# Side-chain replacements in an antibody Fv directed at a bacterial glyoxalase-family protein

The target is a bacterial protein of the glyoxalase/bleomycin resistance/extradiol dioxygenase family.

Target sequence: MIAVTHYSAVPEVGVQTMPRNPPEGMPRITSCAYYSDPDAAITWLKQAYGFEERLKLADDAGKTIHAELSYKDGLIMVGPSCSEEKKTSPATLDGQFTQGMYIYVDDVDGHCEKTRSAGGEIVMEPVDMFWGDRVYRTLDPEGHLWVFSTHKHDVPMDQM

Starting Fv, with heavy (H:) and light (L:) chains each numbered sequentially: VH: EVQLLESGGGLVQPGGSLRLSCAASGFNFKLHIMSWVRQAPGKGLEWVSAIGRKGSSTYYADSVKGRFTISRDNSKNTLYLQMNSLRAEDTAVYYCARLPFTPGYENGLWGRGTLVTVSS VL: QSVLTQPPSVSAAPGQKVTISCSGSSSNIGSTYVSWYQQLPGTAPKLLIYDNMLRASGIPDRFSGSKSGTSATLGITGLQTGDEADYYCGTKDSSLDEYVFGGGTKLTVL

This is the structural model for those sequences.
Amino acid sequence: MIAVTHYSAVPEVGVQTMPRNPPEGMPRITSCAYYSDPDAAITWLKQAYGFEERLKLADDAGKTIHAELSYKDGLIMVGPSCSEEKKTSPATLDGQFTQGMYIYVDDVDGHCEKTRSAGGEIVMEPVDMFWGDRVYRTLDPEGHLWVFSTHKHDVPMDQM
Amino acid sequence: EVQLLESGGGLVQPGGSLRLSCAASGFNFKLHIMSWVRQAPGKGLEWVSAIGRKGSSTYYADSVKGRFTISRDNSKNTLYLQMNSLRAEDTAVYYCARLPFTPGYENGLWGRGTLVTVSS
Amino acid sequence: QSVLTQPPSVSAAPGQKVTISCSGSSSNIGSTYVSWYQQLPGTAPKLLIYDNMLRASGIPDRFSGSKSGTSATLGITGLQTGDEADYYCGTKDSSLDEYVFGGGTKLTVL
């Protein structure tokens, strides 16, 4: 895994301050999705899911080695797959997942149609779940599972 | 429009061979496990075979092991079933299907089927 | 002789309700997720229910599914003559490493 430091403004000479932990704009927990082609994936995720690019680092050849995509107050990391580090894309798996992303959006039905129009593979159409969320499930071009939801109503635990 | 279209069925004598094809369109074929399911005349559904996304994992019902070979060509969005040493009991409509091997997926897409008749 | 057992037939009048059972074992229904399929006469099967109880897109809410232990149930309310069909349950079986179907249930709407 490439250790990524955020190169925000560093205090000038003369005053040493304690760095913020985590750095400004970073959540305490962040997941990383690995892609065989992270450049194509970043472009597609921005178009299809409405993610915004917060940071992208490239090697000397211009290939992405690390990226951060945000959605409102949420953030995910994107990086290249690497067989030597045992980081893999779902594109190389025969139907197995080790994680799925669960993301709240304002209008899950509209978000699903945007994803469909961008060529996303909808594997579960929007449906109301017993816990009060309206949920759809989709695969990106490399087969990562993304789950999008809009919270419709609170359901007390004793009524589940 | 999501479609599965089978072809290659027909009349064959016992001991003969047929190759079925299934053309997929309207979805990202390479991201899905695919299956063949058959239905003998007047009988229920019988799962025959499945193949993983890349084609490296294959699964067969005991009744067809050693005689049938499932394969796929993701560049052509096509699923295949090579059927050898056919028996009268293999007479059925053969469906290409996307079955729910993965929980949480709205799988259950079926083609319209192709008839295989094994008769002397 | 199906791995999953369904009644061979059920019947009810239009407007009534019916349930169709599917009995299996700990290696299939007891540890996996059940789907239900409708096969109208002369047509290919169509998905009704997946993940035990989720309706497929376009399926009206008068179709429902549930699972308890090693058994699953398809419920159909407000029966219509167009519901006359064969109904199959299906699931993965972990001990066989296969997908398995029930023997099918013919629904007649009198």

Every structure and outcome here is a computational prediction, not a laboratory measurement.

## Trial 1

When H:N28T + H:G104W is modeled, the complex with the target is destabilized. In the baseline, initially the starting design, H:N28 in CDR-H1 hydrogen-bonds through its backbone to target E121, and H:G104 in CDR-H3 does likewise to R137 (target residues carry no prefix). The variant cannot be placed reliably, so its contacts are unknown. A bulky indole in place of glycine may crowd the loop, but either replacement could be responsible.

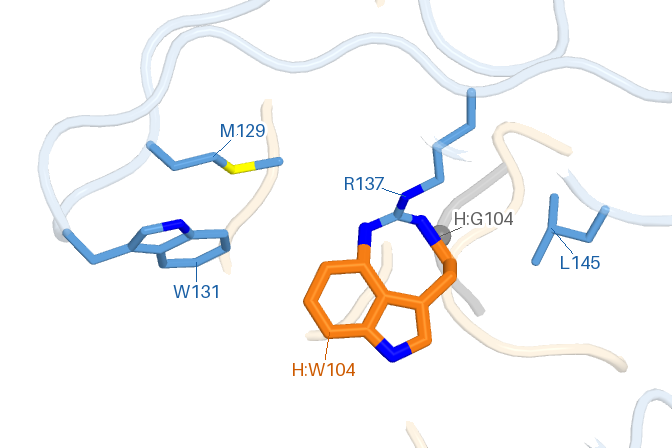
H:G104W near target M129, W131, R137 and L145, with the old side chain gray, the new one orange and target residues blue. Dashes in these pictures mark polar contacts in a single prediction; the text follows the consensus of the predictions, so the two can differ.

## Trial 2

Where H:E106D is made, predicted affinity slips. H:E106 in CDR-H3 forms a backbone-to-backbone hydrogen bond with V123, on a target strand. Aspartate keeps the charge and could in principle keep that bond, yet no dependable pose emerges. The contacts do not explain the loss, although the shorter side chain may favor a different loop conformation.

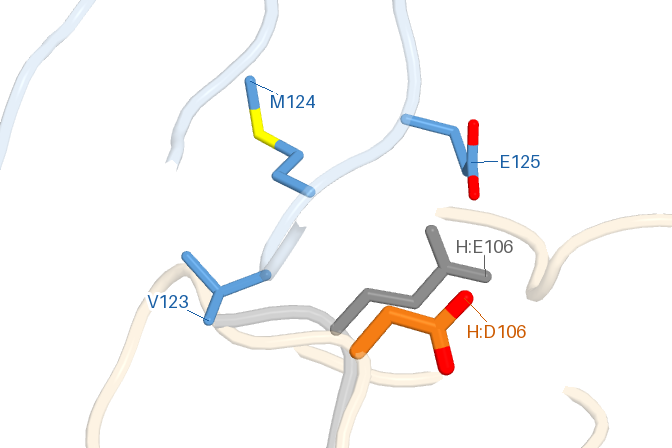
H:E106D beside target V123, M124 and E125.

## Trial 3

After H:L31K + H:S57G, the binder is expected to lose affinity relative to the baseline. H:L31 in CDR-H1 rests against the hydrophobic L139, while H:S57 in CDR-H2 hydrogen-bonds to D94 through both backbone and side chain. The variant's position is uncertain. Each replacement plausibly costs something: lysine brings charge to a nonpolar contact, and glycine removes a hydroxyl suited to an aspartate.

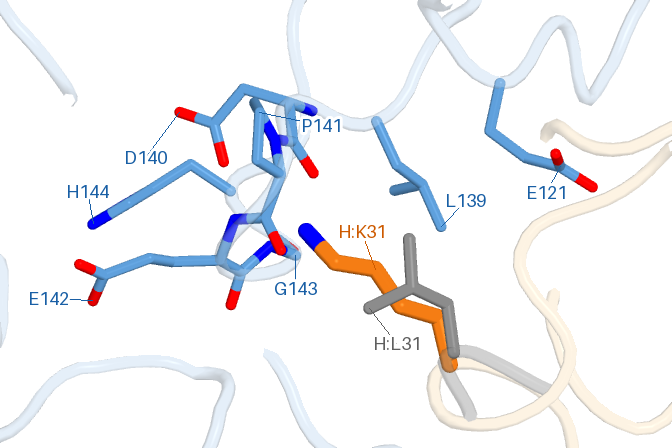
H:L31K, laid onto the earlier design's pose, near target E121, L139 and P141.

## Trial 4

When H:Y105W + L:Y50D is put into the binder, computed affinity falls. H:Y105 in CDR-H3 lies against F97, V123 and L139, and the framework residue L:Y50 covers M124. No trustworthy arrangement is found for the variant. Tryptophan may be too large for the first hydrophobic patch, and aspartate is a poor partner for methionine, but their effects cannot be separated.

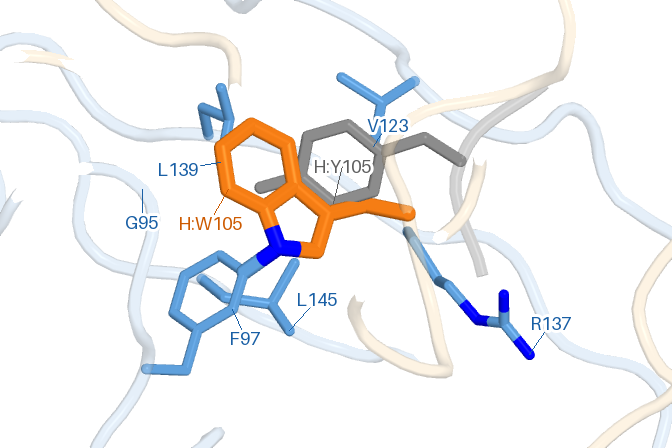
H:Y105W among target F97, V123, L139 and L145.

## Trial 5

The predicted affinity conferred by H:N28Y + H:Y105K trails that of the baseline. The pair alters both the residue whose backbone bonds to E121 and the ring that meets F97, V123 and L139, and the resulting pose is unresolved. A charged amine among those nonpolar side chains is a likely liability, though the larger residue at H:28 may also contribute.

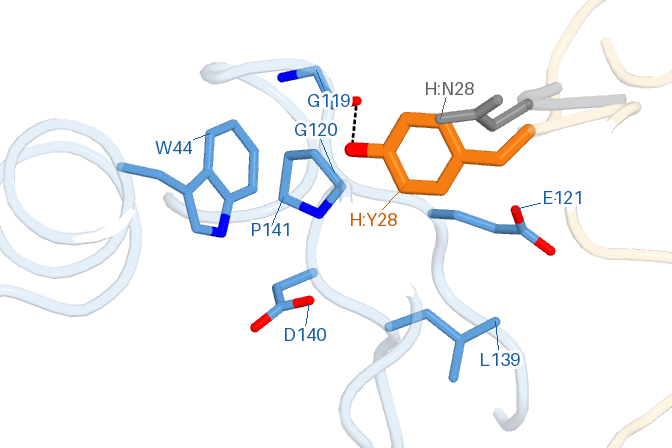
H:N28Y near target G119, E121 and P141.

## Trial 6

H:H32Y + H:G104N may render the binder weaker than the baseline, according to the prediction. H:H32 in CDR-H1 both touches and hydrogen-bonds to E121, while H:G104 offers its backbone to R137. The variant settles into no clear position. Tyrosine can donate a hydrogen bond, but its longer reach may miss the carboxylate; the effect of the asparagine is not isolated.

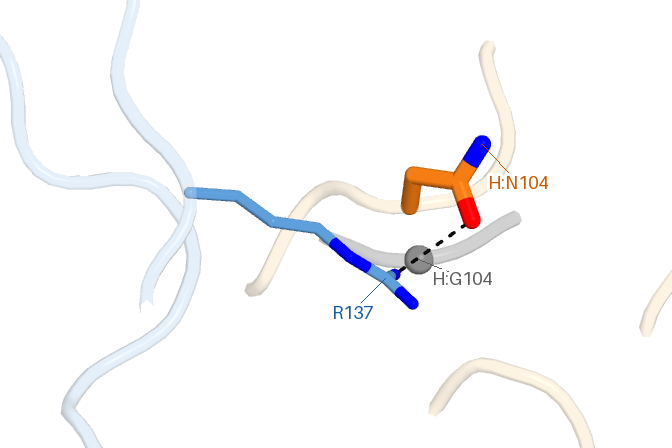
H:G104N beside target R137.

## Trial 7

When H:L31R is modeled, the complex is destabilized. The leucine lies against L139, whereas the arginine variant yields no reliable contacts to inspect. Because this replacement stands alone, the loss belongs to H:31. Together with the lysine in trial 3, it suggests that this site prefers a nonpolar side chain to a long cation, despite acidic target residues nearby.

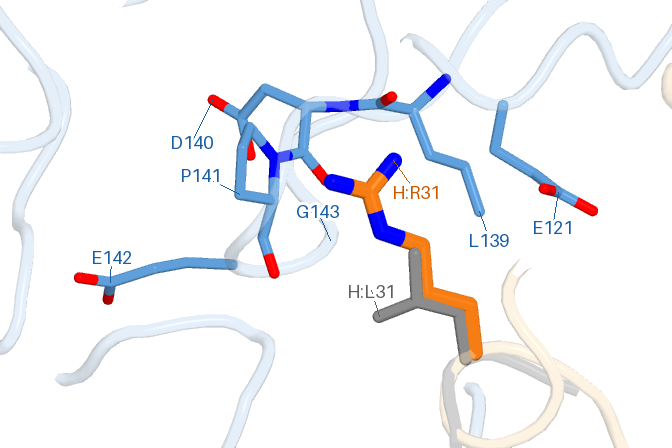
H:L31R, laid onto the earlier design's pose, near target E121, L139, D140 and E142.

## Trial 8

Where H:K54N + H:G104E is made, predicted affinity climbs. In CDR-H2, H:N54 keeps the backbone bond to D94 but gives up the lysine's contact with T92. H:E104 retains its backbone bond to R137 and now also leans against that residue, while H:N28 gains a side-chain hydrogen bond to E121.

An acidic group near arginine is plausibly favorable, although no salt bridge appears, and H:104 evidently has room for a side chain. Neither replacement can claim the gain alone, and both enter the baseline.

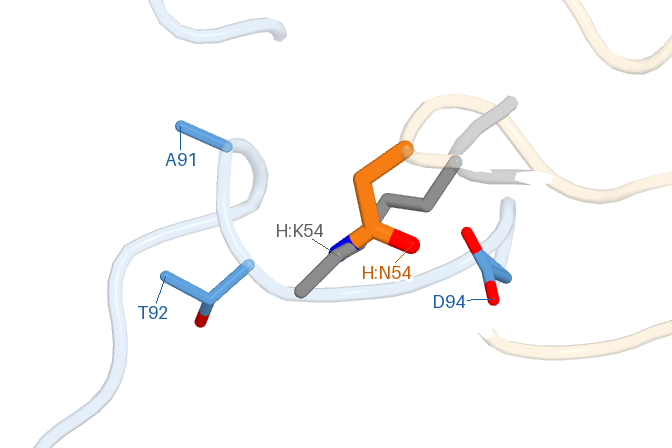
H:K54N beside target A91, T92 and D94.

## Trial 9

After H:Y105F, the binder is predicted to gain affinity over the baseline. Phenylalanine preserves the tyrosine's contacts with F97, V123 and L139 and also reaches L145, while H:L31 now touches E121. Only a hydroxyl is removed, which suggests that a wholly nonpolar ring of this size sits better in the hydrophobic patch. The replacement is carried forward.

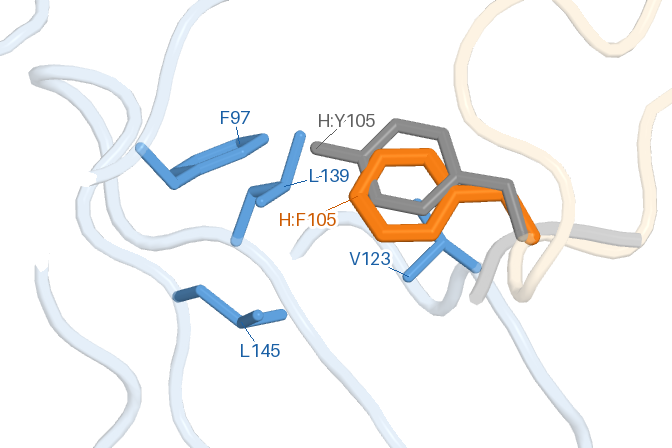
H:Y105F among target F97, V123, L139 and L145.

## Trial 10

When H:E104L + L:Y50K is introduced, computed affinity falls sharply. The baseline has H:E104 against R137 and L:Y50 against M124, but the variant cannot be positioned with confidence. Leucine removes the negative charge beside the arginine, and lysine exchanges an aromatic face for a cation. Either could account for the loss, so the baseline keeps both original residues.

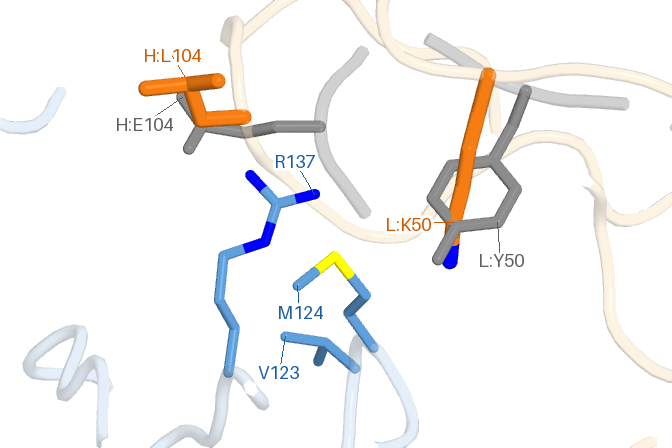
H:E104L + L:Y50K near target V123, M124 and R137.

## Trial 11

The predicted affinity conferred by H:N28Y + H:S57R trails far behind that of the baseline. By this stage H:N28 hydrogen-bonds to the G119 backbone as well as to E121, and H:S57 remains bonded to D94. No credible pose is obtained. Arginine might seem a natural partner for aspartate, but it may be too long for a site that serine fits closely. Tyrosine at H:28 again appears only in a pair, so its share is unknown.

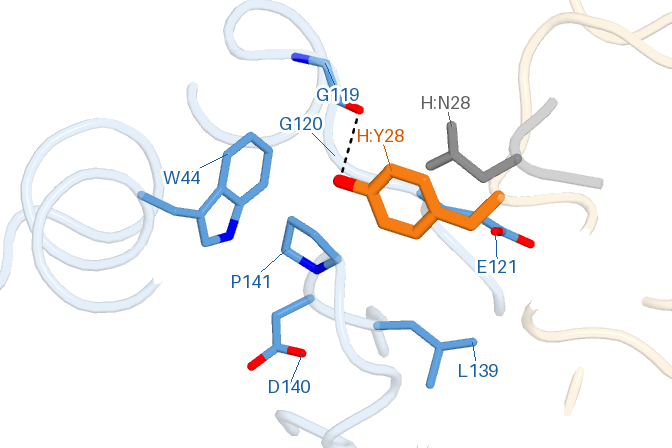
H:N28Y near target G119, G120, E121 and L139.

## Trial 12

H:N28K + H:F101W may render the binder more potent than the baseline, according to the prediction. H:K28 keeps the backbone bond and close contact with E121, but loses the asparagine's side-chain bond to it and the bond to G119. In CDR-H3, neither residue at H:101 touches the target consistently.

The contacts therefore do not explain the gain. Lysine may benefit from the nearby negative charge, or tryptophan may steady its loop. Both join the baseline.

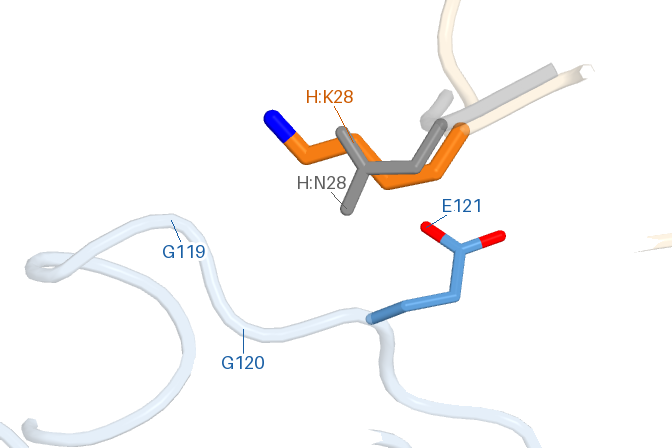
H:N28K beside target G119, G120 and E121.

## Trial 13

When H:R53Y + H:S57K is modeled, the complex is strongly destabilized. In CDR-H2, H:Y53 keeps the backbone bond to D94 and lies against D94 and G95, but loses the arginine's bond to the P90 backbone. H:K57 only grazes D94, forfeiting the serine's hydrogen bonds, and neighboring H:S56 loses its bonds to D94 too.

A new contact between H:K28 and G119 does not compensate. Disruption of the network around D94 is the likeliest cause, although neither replacement is isolated.

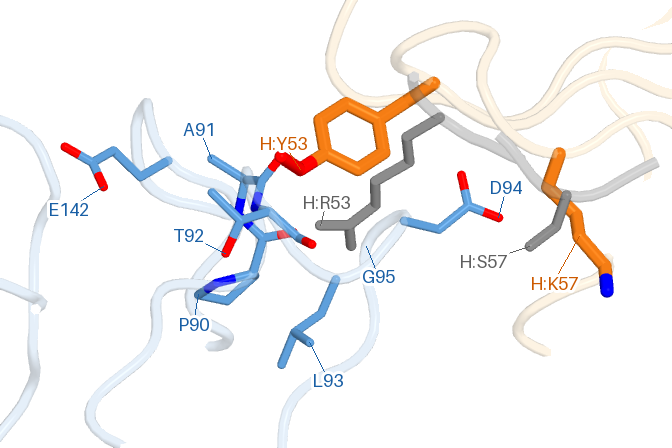
H:R53Y + H:S57K near target P90, D94 and G95.

## Trial 14

Where H:K30R + H:R53P is made, predicted affinity climbs. In CDR-H1, H:K30 only brushes P141, whereas H:R30 hydrogen-bonds to its backbone. H:P53 gives up the arginine's bonds to P90 and D94 and sits against D94 and G95. H:N54 gains a bond to the A91 backbone, and H:S57 packs less closely on D94 while keeping its hydrogen bonds.

Arginine's reach and proline's rigidity may both help. The bond to P90 appears dispensable, which further implicates the serine network in trial 13. Both replacements are retained.

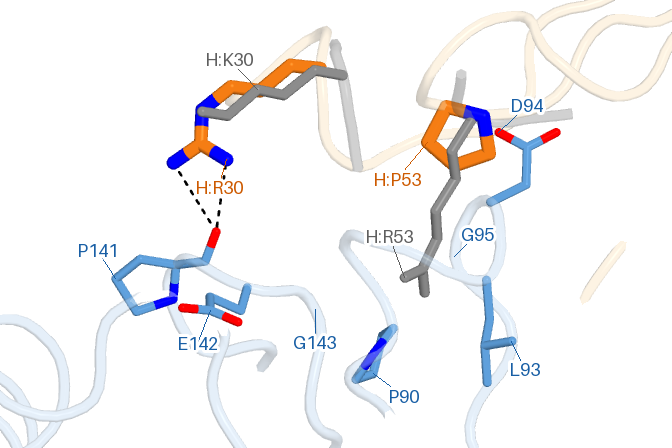
H:R53P + H:K30R near target P90, D94, G95 and P141.

## Trial 15

After H:F105L + L:L54E, the binder is expected to lose much of its affinity relative to the baseline. H:F105 spans F97, V123, L139 and L145, while L:L54 in CDR-L2 makes only glancing contact with M124. The variant's placement is indeterminate. Leucine may be too small to fill the hydrophobic patch, but the new charge near M124 could also be responsible. The baseline is unchanged.

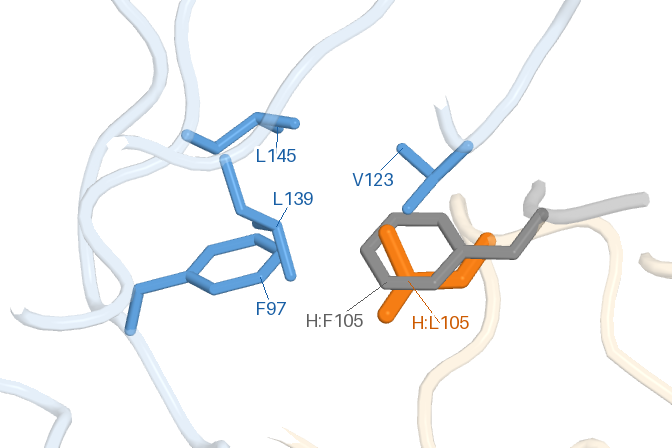
H:F105L among target F97, V123, L139 and L145.

## The best design and the preferences of the target

The best design is that of trial 14, carrying H:N28K + H:K30R + H:R53P + H:K54N + H:F101W + H:G104E + H:Y105F. It is predicted to bind far better than the starting design, with moderate confidence in the modeled interface.

Final sequence: VH: EVQLLESGGGLVQPGGSLRLSCAASGFKFRLHIMSWVRQAPGKGLEWVSAIGPNGSSTYYADSVKGRFTISRDNSKNTLYLQMNSLRAEDTAVYYCARLPWTPEFENGLWGRGTLVTVSS VL: QSVLTQPPSVSAAPGQKVTISCSGSSSNIGSTYVSWYQQLPGTAPKLLIYDNMLRASGIPDRFSGSKSGTSATLGITGLQTGDEADYYCGTKDSSLDEYVFGGGTKLTVL

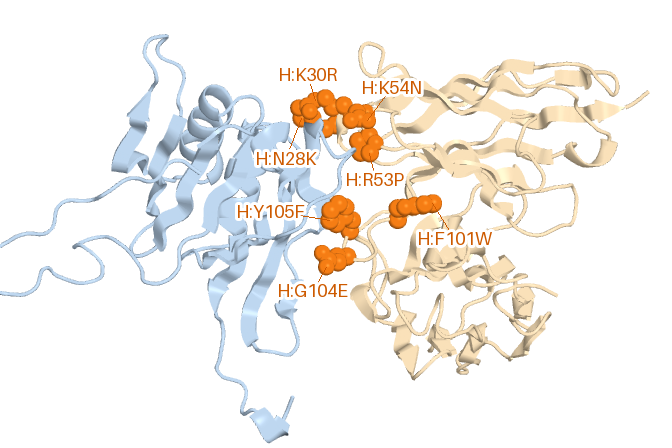
The whole final complex, with the target pale blue, the binder pale orange and side chains that differ from the start shown as orange spheres.

The predictions favor a hydrophobic core bordered by polar anchors. Phenylalanine at H:105 covers F97, V123, L139 and L145, supported by leucine at H:31 and by tyrosine at L:50 against M124. E121 is met by H:K28, the hydrogen bond of H:H32 and a salt bridge from H:R98, while H:R30 reaches the P141 backbone. R137 is flanked by acidic residues, H:E104 and the salt-bridging L:D51, and H:E106 pairs with the V123 backbone. Around D94, the favored CDR-H2 is compact, with H:P53, H:N54 and H:G55 followed by hydrogen-bonding serines at H:56 and H:57.

The predictions most directly disfavor arginine at H:31 and aspartate at H:106, each tested alone. Paired replacements also caution against long cations at H:57, charge facing M124, tyrosine at H:28, and larger, smaller or charged substitutes for the ring at H:105.